The target is a hydrolase.

Target sequence: MTGTSLMPRAMPHAQTITLADGASVAFAQAGSGEPIVLVHGSLCDYRYWEPQFAPLASTHRVLSLSLGHYFPTRELNCALPFSWSAHVQQIAAFIDEVVREPAHVVAHSRGAYLAFHLARRFPDRLRSVTLADPGGAVQGSDAPGVQAAGKDNPLRARAVALIEQGEVDAGLALFVDSVSRPGSWMQSPYGFKTMARDNAHTLRPQMAERMPAFAAHEAGAITVPVLLVGGEKSPSIFHRNIEWLHQRIDGARQMTITGASHGMNLAHPRAFNRAVLDFVNAQGRTRSSGNGM

Starting minibinder: MSKKEEMEKLIKEFVDTMALMLRSKLPDFYERSAKVLEEAKEKGLSSEEVIKKFKEIYKEVLKEYLKAFKTEYKQLISELKEVLKKKD

In silico complex, binder last:
Amino acid sequence: MTGTSLMPRAMPHAQTITLADGASVAFAQAGSGEPIVLVHGSLCDYRYWEPQFAPLASTHRVLSLSLGHYFPTRELNCALPFSWSAHVQQIAAFIDEVVREPAHVVAHSRGAYLAFHLARRFPDRLRSVTLADPGGAVQGSDAPGVQAAGKDNPLRARAVALIEQGEVDAGLALFVDSVSRPGSWMQSPYGFKTMARDNAHTLRPQMAERMPAFAAHEAGAITVPVLLVGGEKSPSIFHRNIEWLHQRIDGARQMTITGASHGMNLAHPRAFNRAVLDFVNAQGRTRSSGNGM
Amino acid sequence: MSKKEEMEKLIKEFVDTMALMLRSKLPDFYERSAKVLEEAKEKGLSSEEVIKKFKEIYKEVLKEYLKAFKTEYKQLISELKEVLKKKD
């Protein structure tokens, strides 16, 4: 379907690279100028960012990443552990080895959790970070809807079981609806469903790992410029995470995309792309006082 | 920027976005159609069965695109109303 197709895709096929630590990642890139790295969340890969890719590439160097274990890197990483901390290291190494200059990072859901820790641990790799509906839990939360491990959530445990039994779509529907709203899977576009099927194998290891809650001292230590983006209709856990982070990350900007839910960049691409570009471009103006970049 | 220029910019962004969304969906239609033709050869599907499967793909692609169009059109109309409220 590629190369000689009558209607070429908006994104090129991903290139695969093995990083110095042995992990393999994949990415698509286009454009020139200051780099923007796009980081997907659960069940997704570099293809997630298709509505962002070409518009952002008109003015920036855009790189859309597939983390290790996510399509198309499954077989290349089968001997390596799946973990959020390894994924943070992969983003940092990708910036060092492929991007080769500080980058803007735009991340969604689980990817935004990773990007928060990237900003905490590797601030010198970042020009800015955009966190769209950051996943995870906040320190000290006992609120309904907060959960520590997916395997203790009966609905999500059932989703993984269905996937492993070969009832892949049924399991994906349970998972997707649980992180969005009832009916989200059924209403999802064909391309998203295809991508989710290609990544269904990642749910077991993702649900087995424990992701530490956002801690107040970690948020307070962030020095990288931050944009927090939410969907007006996103599940309340994401609104709570955004509010909590906004109160504790000094100088963080916040915005909400009217009418959007968790898939804000897919369903409302013009609003999402404008928010990202306005924020990214504002960082260039604040850094132009003698050093450039 | 004049009201006219601002409105023209918003309309162009809408058109470019809808064109991009269409470009992203047509390869899926092509890929899915090719799979129908492979299945038809393997299973000996009738012409009626093949056409029915193409219609299902066509309807799905159109439904997805029209949903996206409606969302972006509502946003565009809201933006144009705000521009029209401004004093020059």
């Amino acid at each position: 379907m590629t190369g000689t197709s009558l209607m070429p895709r908006a994104m090129p096929h991903a290139q695969t690279i093995t990083l110095a630590d042995g992990a393999s990642v994949a990415f698509a890139q286009a454009g020139s100028g200051e780099p923007i790295v796009l980081v997907h969340g659960s069940l997704c890969d570099y293809r997630y960012w298709e509505p962002q890719f070409a518009p952002l590439a008109s003015t920036h160097r855009v790189l859309s990443l597939s983390l290790g274990h996510y399509f198309p890197t499954r077989e290349l990483n089968c001997a390596l552990p799946f973990s959020w901390s390894a994924h943070v290291q992969q983003i940092a190494a990708f910036i060092d080895e492929v991007v080769r200059e500080p980058a803007h990072v735009v991340a969604h859901s689980r990817g935004a959790y990773l990007a928060f820790h990237l900003a905490r641990r590797f601030p010198d790799r970042l020009r800015s970070v955009t966190l769209a509906d950051p996943g995870g839990a906040v320190q000290g939360s006992d609120a309904p809807g907060v959960q520590a491990a997916g395997k203790d959530n009966p609905l999500r445990a059932r989703a993984v079981a269905l996937i492993e039994q070969g009832e892949v779509d049924a399991g994906l529907a349970l998972f997707v609806d649980s992180v969005s709203r009832p009916g989200s899977w059924m209403q999802s576009p064909y391309g998203f469903k295809t991508m989710a099927r290609d990544n269904a194998h990642t749910l077991r290891p993702q649900m087995a790992e424990r992701m530490p809650a956002f801690a107040a001292h970690e948020a307070g230590a962030i020095t990288v410029p931050v944009l927090l983006v939410g969907g007006e209709k996103s599940p309340s856990i994401f609104h709570r995470n955004i509010e909590w982070l906004h109160q504790r990350i000094d100088g963080a900007r916040q915005m909400t995309i009217t009418g959007a839910s968790h898939g804000m960049n897919l369903a409302h691409p013009r609003a999402f792309n404008r928010a990202v570009l306005d924020f990214v471009n504002a960082q260039g103006r604040t850094r132009s006082s003698g050093n450039g970049m | 920027m004049s009201k006219k220029e601002e409105m023209e910019k918003l309309i162009k962004e809408f058109v470019d976005t809808m064109a991009l969304m269409l470009r992203s969906k047509l390869p899926d239609f092509y890929e899915r159609s090719a799979k129908v033709l492979e299945e038809a050869k393997e299973k000996g599907l009738s012409s009626e069965e093949v056409i029915k499967k193409f219609k299902e793909i066509y309807k799905e692609v159109l439904k997805e695109y029209l949903k996206a169009f409606k969302t972006e059109y509502k946003q565009l109309i809201s933006e144009l109303k705000e521009v029209l409220k401004k004093k020059d």

All structures and binding changes here are computational predictions, not experimental observations.

Problem: The starting design is the first parent. Its Met21 rests against target Pro269, Arg32 lies against target Tyr190, and Leu76 grazes target Arg270. Does the Met21Lys, Arg32Phe, Leu76Thr variant enhance predicted binding?

Solution: No, it greatly reduces predicted binding, and the parent stays. The model cannot place the variant reliably. A charge beside Pro269 may be unwelcome, but the three mutations cannot be judged separately.

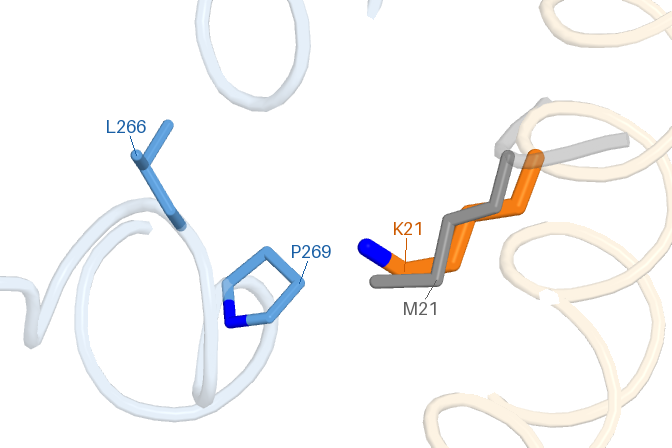
Met21Lys, overlaid on the parent's pose near target Leu266 and Pro269, with the old side chain gray, the new one orange and target residues blue. Here and below, any dashes link polar atoms that lie close in one sampled model; some don't hold up in repeat predictions, and the text doesn't count them.

Problem: Binder Ser24, in the first helix, touches target Glu50. How does Ser24Ile change predicted binding?

Solution: It boosts predicted binding, and this variant becomes the parent. Isoleucine keeps the Glu50 contact and also reaches target Pro51. Its larger, nonpolar side chain probably covers the proline ring in a way serine cannot.

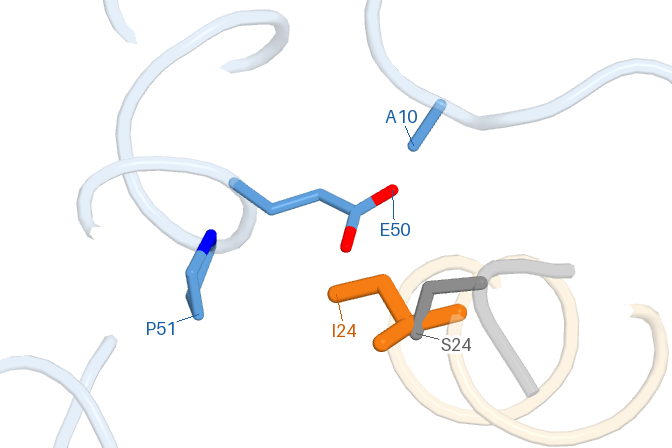
Ser24Ile with target Ala10, Glu50 and Pro51.

Problem: Binder Thr71, in the second helix, sits against target His268. Is the Thr71Ile variant predicted to bind more strongly than the parent?

Solution: No, the two are predicted to be about equivalent, so the parent stays. Isoleucine adds target Ala267 to the His268 contact, while binder Tyr30 loses touch with target Leu6. The gain and loss may offset each other.

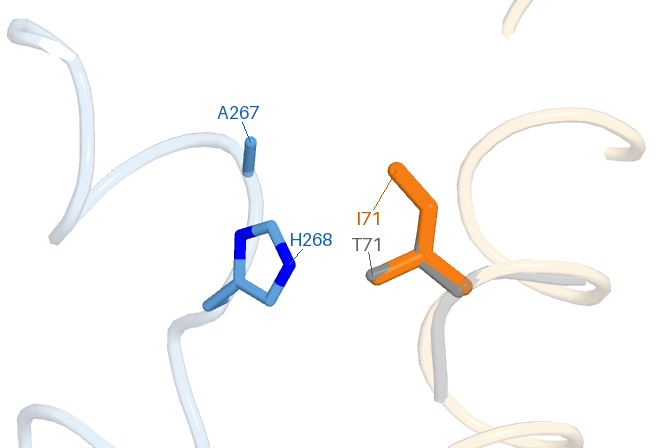
Thr71Ile with target Ala267 and His268.

Problem: Binder Leu20, in the first helix, covers target Pro51 and Pro55. Does Leu20Asn leave predicted binding intact?

Solution: Yes, predicted binding is essentially untouched, and the parent is kept. Asparagine retains only Pro55. Binder Thr17 gains target Pro269, but binder Asp28 loses its salt bridge to target Arg9, and binder Tyr30 leaves target Leu6. The contacts do not explain why these losses cost so little.

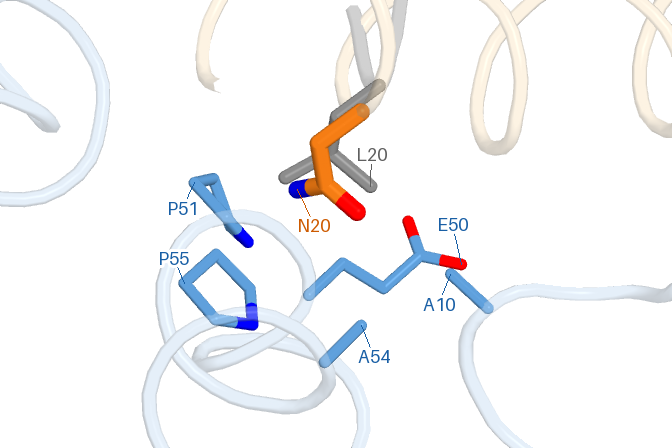
Leu20Asn with target Ala10, Glu50, Pro51, Ala54 and Pro55.

Problem: Binder Leu10 and Leu26 brush target Arg270 and Met7, respectively. Binder Glu64 lies against target Pro189 and hydrogen-bonds to the backbone of Tyr190. Does the Leu10Tyr, Leu26Arg, Glu64Ala variant enhance predicted binding?

Solution: No, predicted binding falls sharply, and the variant is dropped. Tyr10 reaches target Arg274, but Arg26 and Ala64 make no lasting contact. Binder Asp28 takes over Glu64's contacts and gives up target Arg9, amid other shifts along the first helix. Losing Glu64's hydrogen bond is a plausible cause, though no mutation is isolated here.

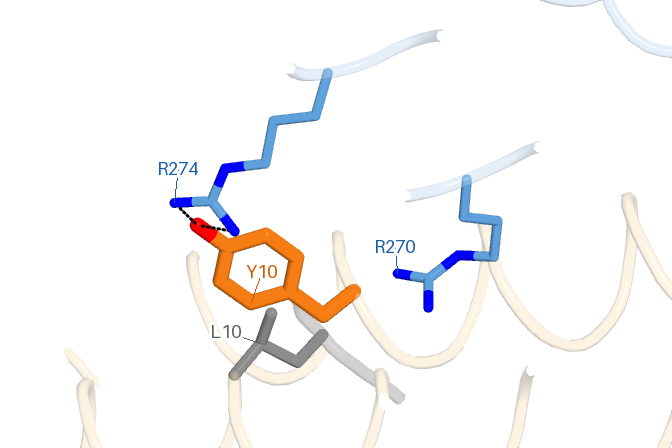
Leu10Tyr with target Arg270 and Arg274.

Problem: Binder Lys25, in the first helix, only skims target Pro189. What does Lys25Gln do to predicted binding?

Solution: It leaves predicted binding about as is, and the parent stays. Glutamine makes no persistent contact with the target, suggesting that the lysine's charge and faint contact contribute little.

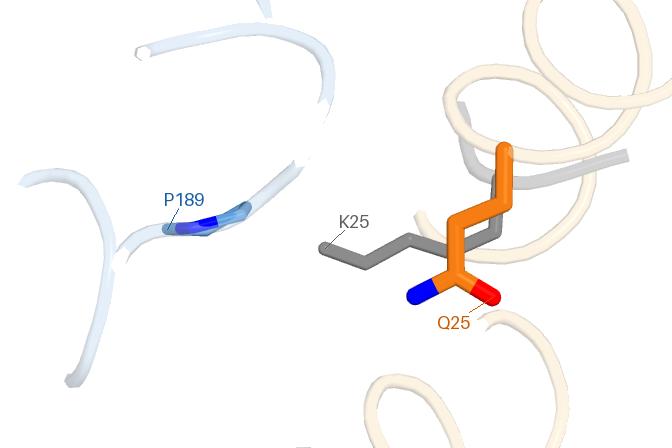
Lys25Gln with target Pro189.

Problem: Binder Leu37 and Glu82 have no regular partner on the target, while Thr71 touches target His268. Is the Leu37Val, Thr71Ile, Glu82Lys variant a stronger predicted binder than the parent?

Solution: Yes, it is predicted to be stronger, and all three mutations carry forward. Ile71 touches target Ala267 and His268, while Val37 and Lys82 stay off the interface. Since Thr71Ile alone made little difference, the other mutations probably contribute, perhaps through the binder's own packing or charge. The contacts do not settle this.

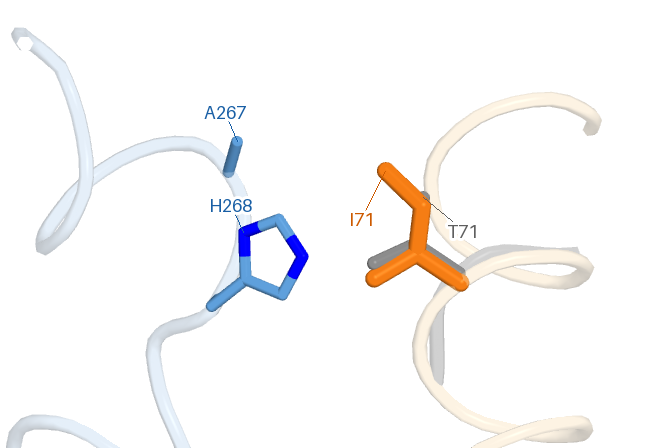
Thr71Ile with target Ala267 and His268.

Problem: Binder Arg23, in the first helix, hydrogen-bonds to the backbone of target Arg9 and touches Ala10. Does Arg23Leu leave predicted binding intact?

Solution: No, it severely impairs predicted binding, so Arg23 stays. Leucine touches target Pro8, Arg9 and Ala10, but its side chain cannot donate a hydrogen bond. Binder Leu26 and Pro27 lose target Met7, and binder Asp28 trades its Arg9 salt bridge for a hydrogen bond to the target's Gly191 backbone. The arginine likely holds this loop in a way that nonpolar contact cannot replace.

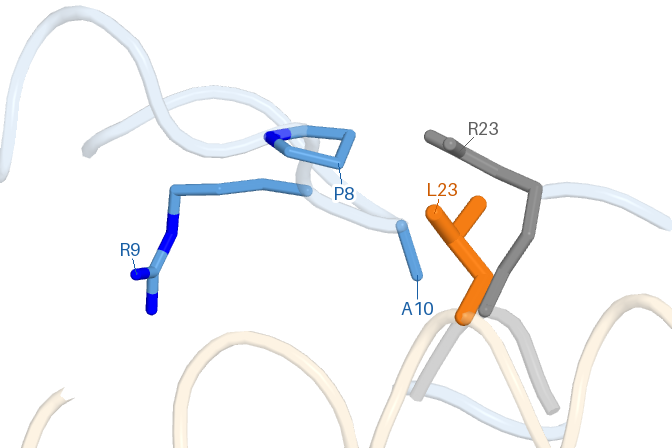
Arg23Leu with target Pro8, Arg9 and Ala10.

Problem: Binder Pro27, within the first helix, rests against target Met7 and Arg9. Does the Pro27Ser variant enhance predicted binding?

Solution: Yes, it enhances predicted binding and becomes the parent. Serine keeps only Arg9, but binder Glu31 now lies against that arginine too, and binder Glu72 gains a hydrogen bond to the backbone of target Arg270. Proline lacks the backbone NH that helices use for hydrogen bonding, so replacing it may let this helix settle better against the target.

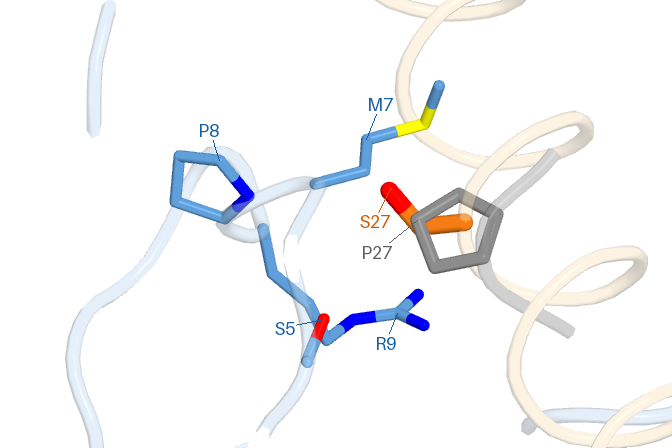
Pro27Ser with target Ser5, Met7, Pro8 and Arg9.

Problem: Binder Glu64, in the second helix, contacts target Pro189 and the backbone of Tyr190. How does Glu64Arg change predicted binding?

Solution: It badly erodes predicted binding, and the parent stays. No dependable binding arrangement emerges. Glutamate can accept a hydrogen bond from a backbone NH, which neither arginine's side chain nor the earlier alanine's can do. That may explain why both variants fare poorly.

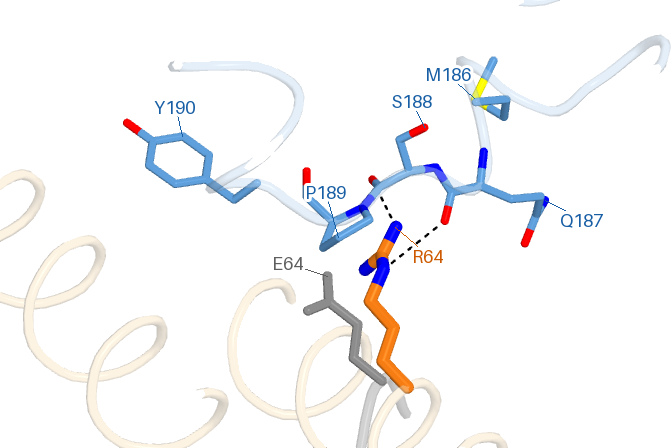
Glu64Arg with target Met186, Gln187, Ser188, Pro189 and Tyr190.

Problem: Binder Asp28, in the first helix, forms a salt bridge with target Arg9 and touches Tyr190. Is the Asp28Thr variant predicted to bind more strongly than the parent?

Solution: No, it is predicted to be weaker and is set aside. Threonine keeps Tyr190 but has no charge to pair with Arg9. Binder Arg23 also lets go of target Arg9 and Ala10, and binder Ile24 loses target Pro51. The Leu20Asn variant tolerated losing the same salt bridge, so this wider loosening may be what matters.

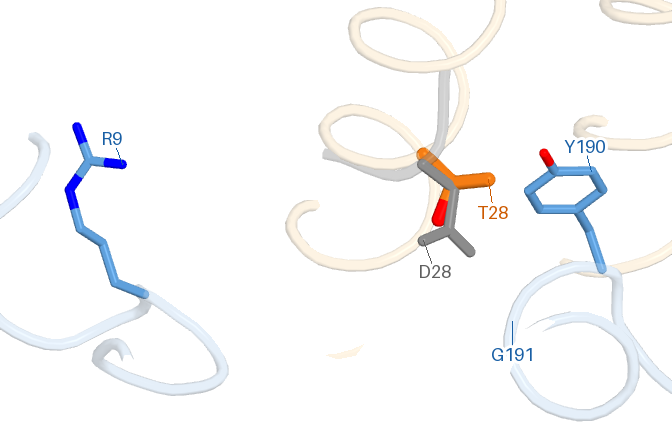
Asp28Thr with target Arg9, Tyr190 and Gly191.

Problem: Binder Leu20 covers target Pro51 and Pro55, and Leu26 grazes target Met7. Binder Arg23 hydrogen-bonds to the backbone of target Pro8 and Arg9 and touches Ala10. Do Leu20Lys, Arg23Ser and Leu26Ile together leave predicted binding intact?

Solution: No, they greatly impair predicted binding, and none is kept. The variant's position on the target is uncertain. Serine is probably too short to reach the loop backbone, consistent with the cost of Arg23Leu, but the other mutations may share the blame.

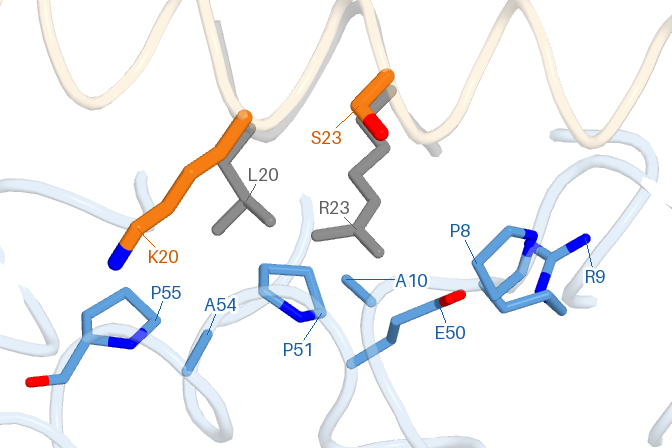
Leu20Lys and Arg23Ser, overlaid on the parent's pose near target Pro8, Arg9, Ala10, Glu50, Pro51, Ala54 and Pro55.

Problem: Binder Glu72, in the second helix, forms a salt bridge with target Arg270 and hydrogen-bonds to its backbone. Does the Glu72Arg variant enhance predicted binding?

Solution: No, it reduces predicted binding drastically, and the parent stays. The model finds no convincing complex. Reversing the charge likely removes both interactions and sets one arginine against another.

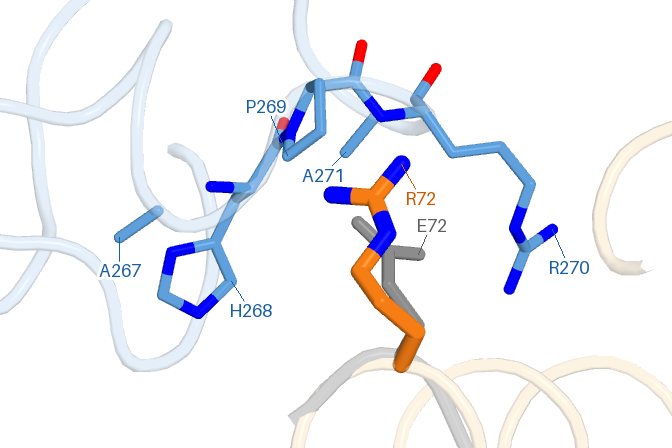
Glu72Arg, overlaid on the parent's pose near target Ala267, His268, Pro269, Arg270 and Ala271.

Problem: With binder Glu72 again engaging both the side chain and backbone of target Arg270, how does Glu72Gln change predicted binding?

Solution: It erodes predicted binding heavily, so Glu72 stays. Again the binder cannot be placed reliably. Glutamine has nearly glutamate's shape and can still hydrogen-bond, so the negative charge itself appears to be needed.

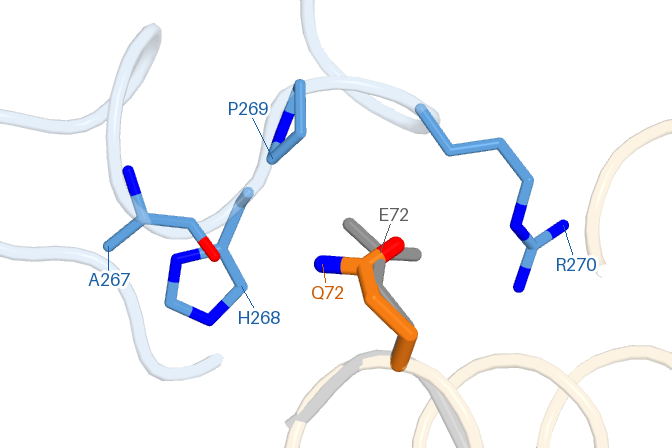
Glu72Gln, overlaid on the parent's pose near target Ala267, His268, Pro269 and Arg270.

The best design carries Ser24Ile, Pro27Ser, Leu37Val, Thr71Ile and Glu82Lys. It is predicted to bind far better than the starting design, and its interface is modelled with confidence.

Final sequence: MSKKEEMEKLIKEFVDTMALMLRIKLSDFYERSAKVVEEAKEKGLSSEEVIKKFKEIYKEVLKEYLKAFKIEYKQLISELKKVLKKKD

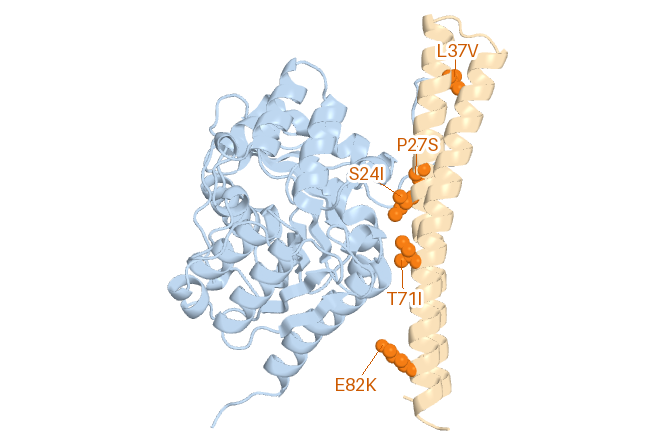
The final complex, with the target pale blue, the binder pale orange and side chains that differ from the start as orange spheres.

Against this target, the predictions favor acidic side chains facing its arginines. Binder Glu72 at target Arg270 is the clearest case. Binder Glu13 and Glu79 also pair with the Arg270 and Arg274 patch, and binder Glu31 with target Arg9, though these three are untested. Binder Asp28, also at Arg9, is preferred to threonine.

The predictions also favor side chains that hydrogen-bond to the target's loop backbones: a long donor, binder Arg23, at Pro8 and Arg9, and an acceptor, binder Glu64, at Tyr190. Nonpolar bulk at binder position 24 suits target Pro51, and serine is preferred to proline at binder position 27. Binder positions 20, 25 and 71 tolerate the single mutations tried. The changes to avoid are neutralizing or reversing Glu72, removing the charge of Asp28, and giving up the backbone hydrogen bonds of Arg23 or Glu64.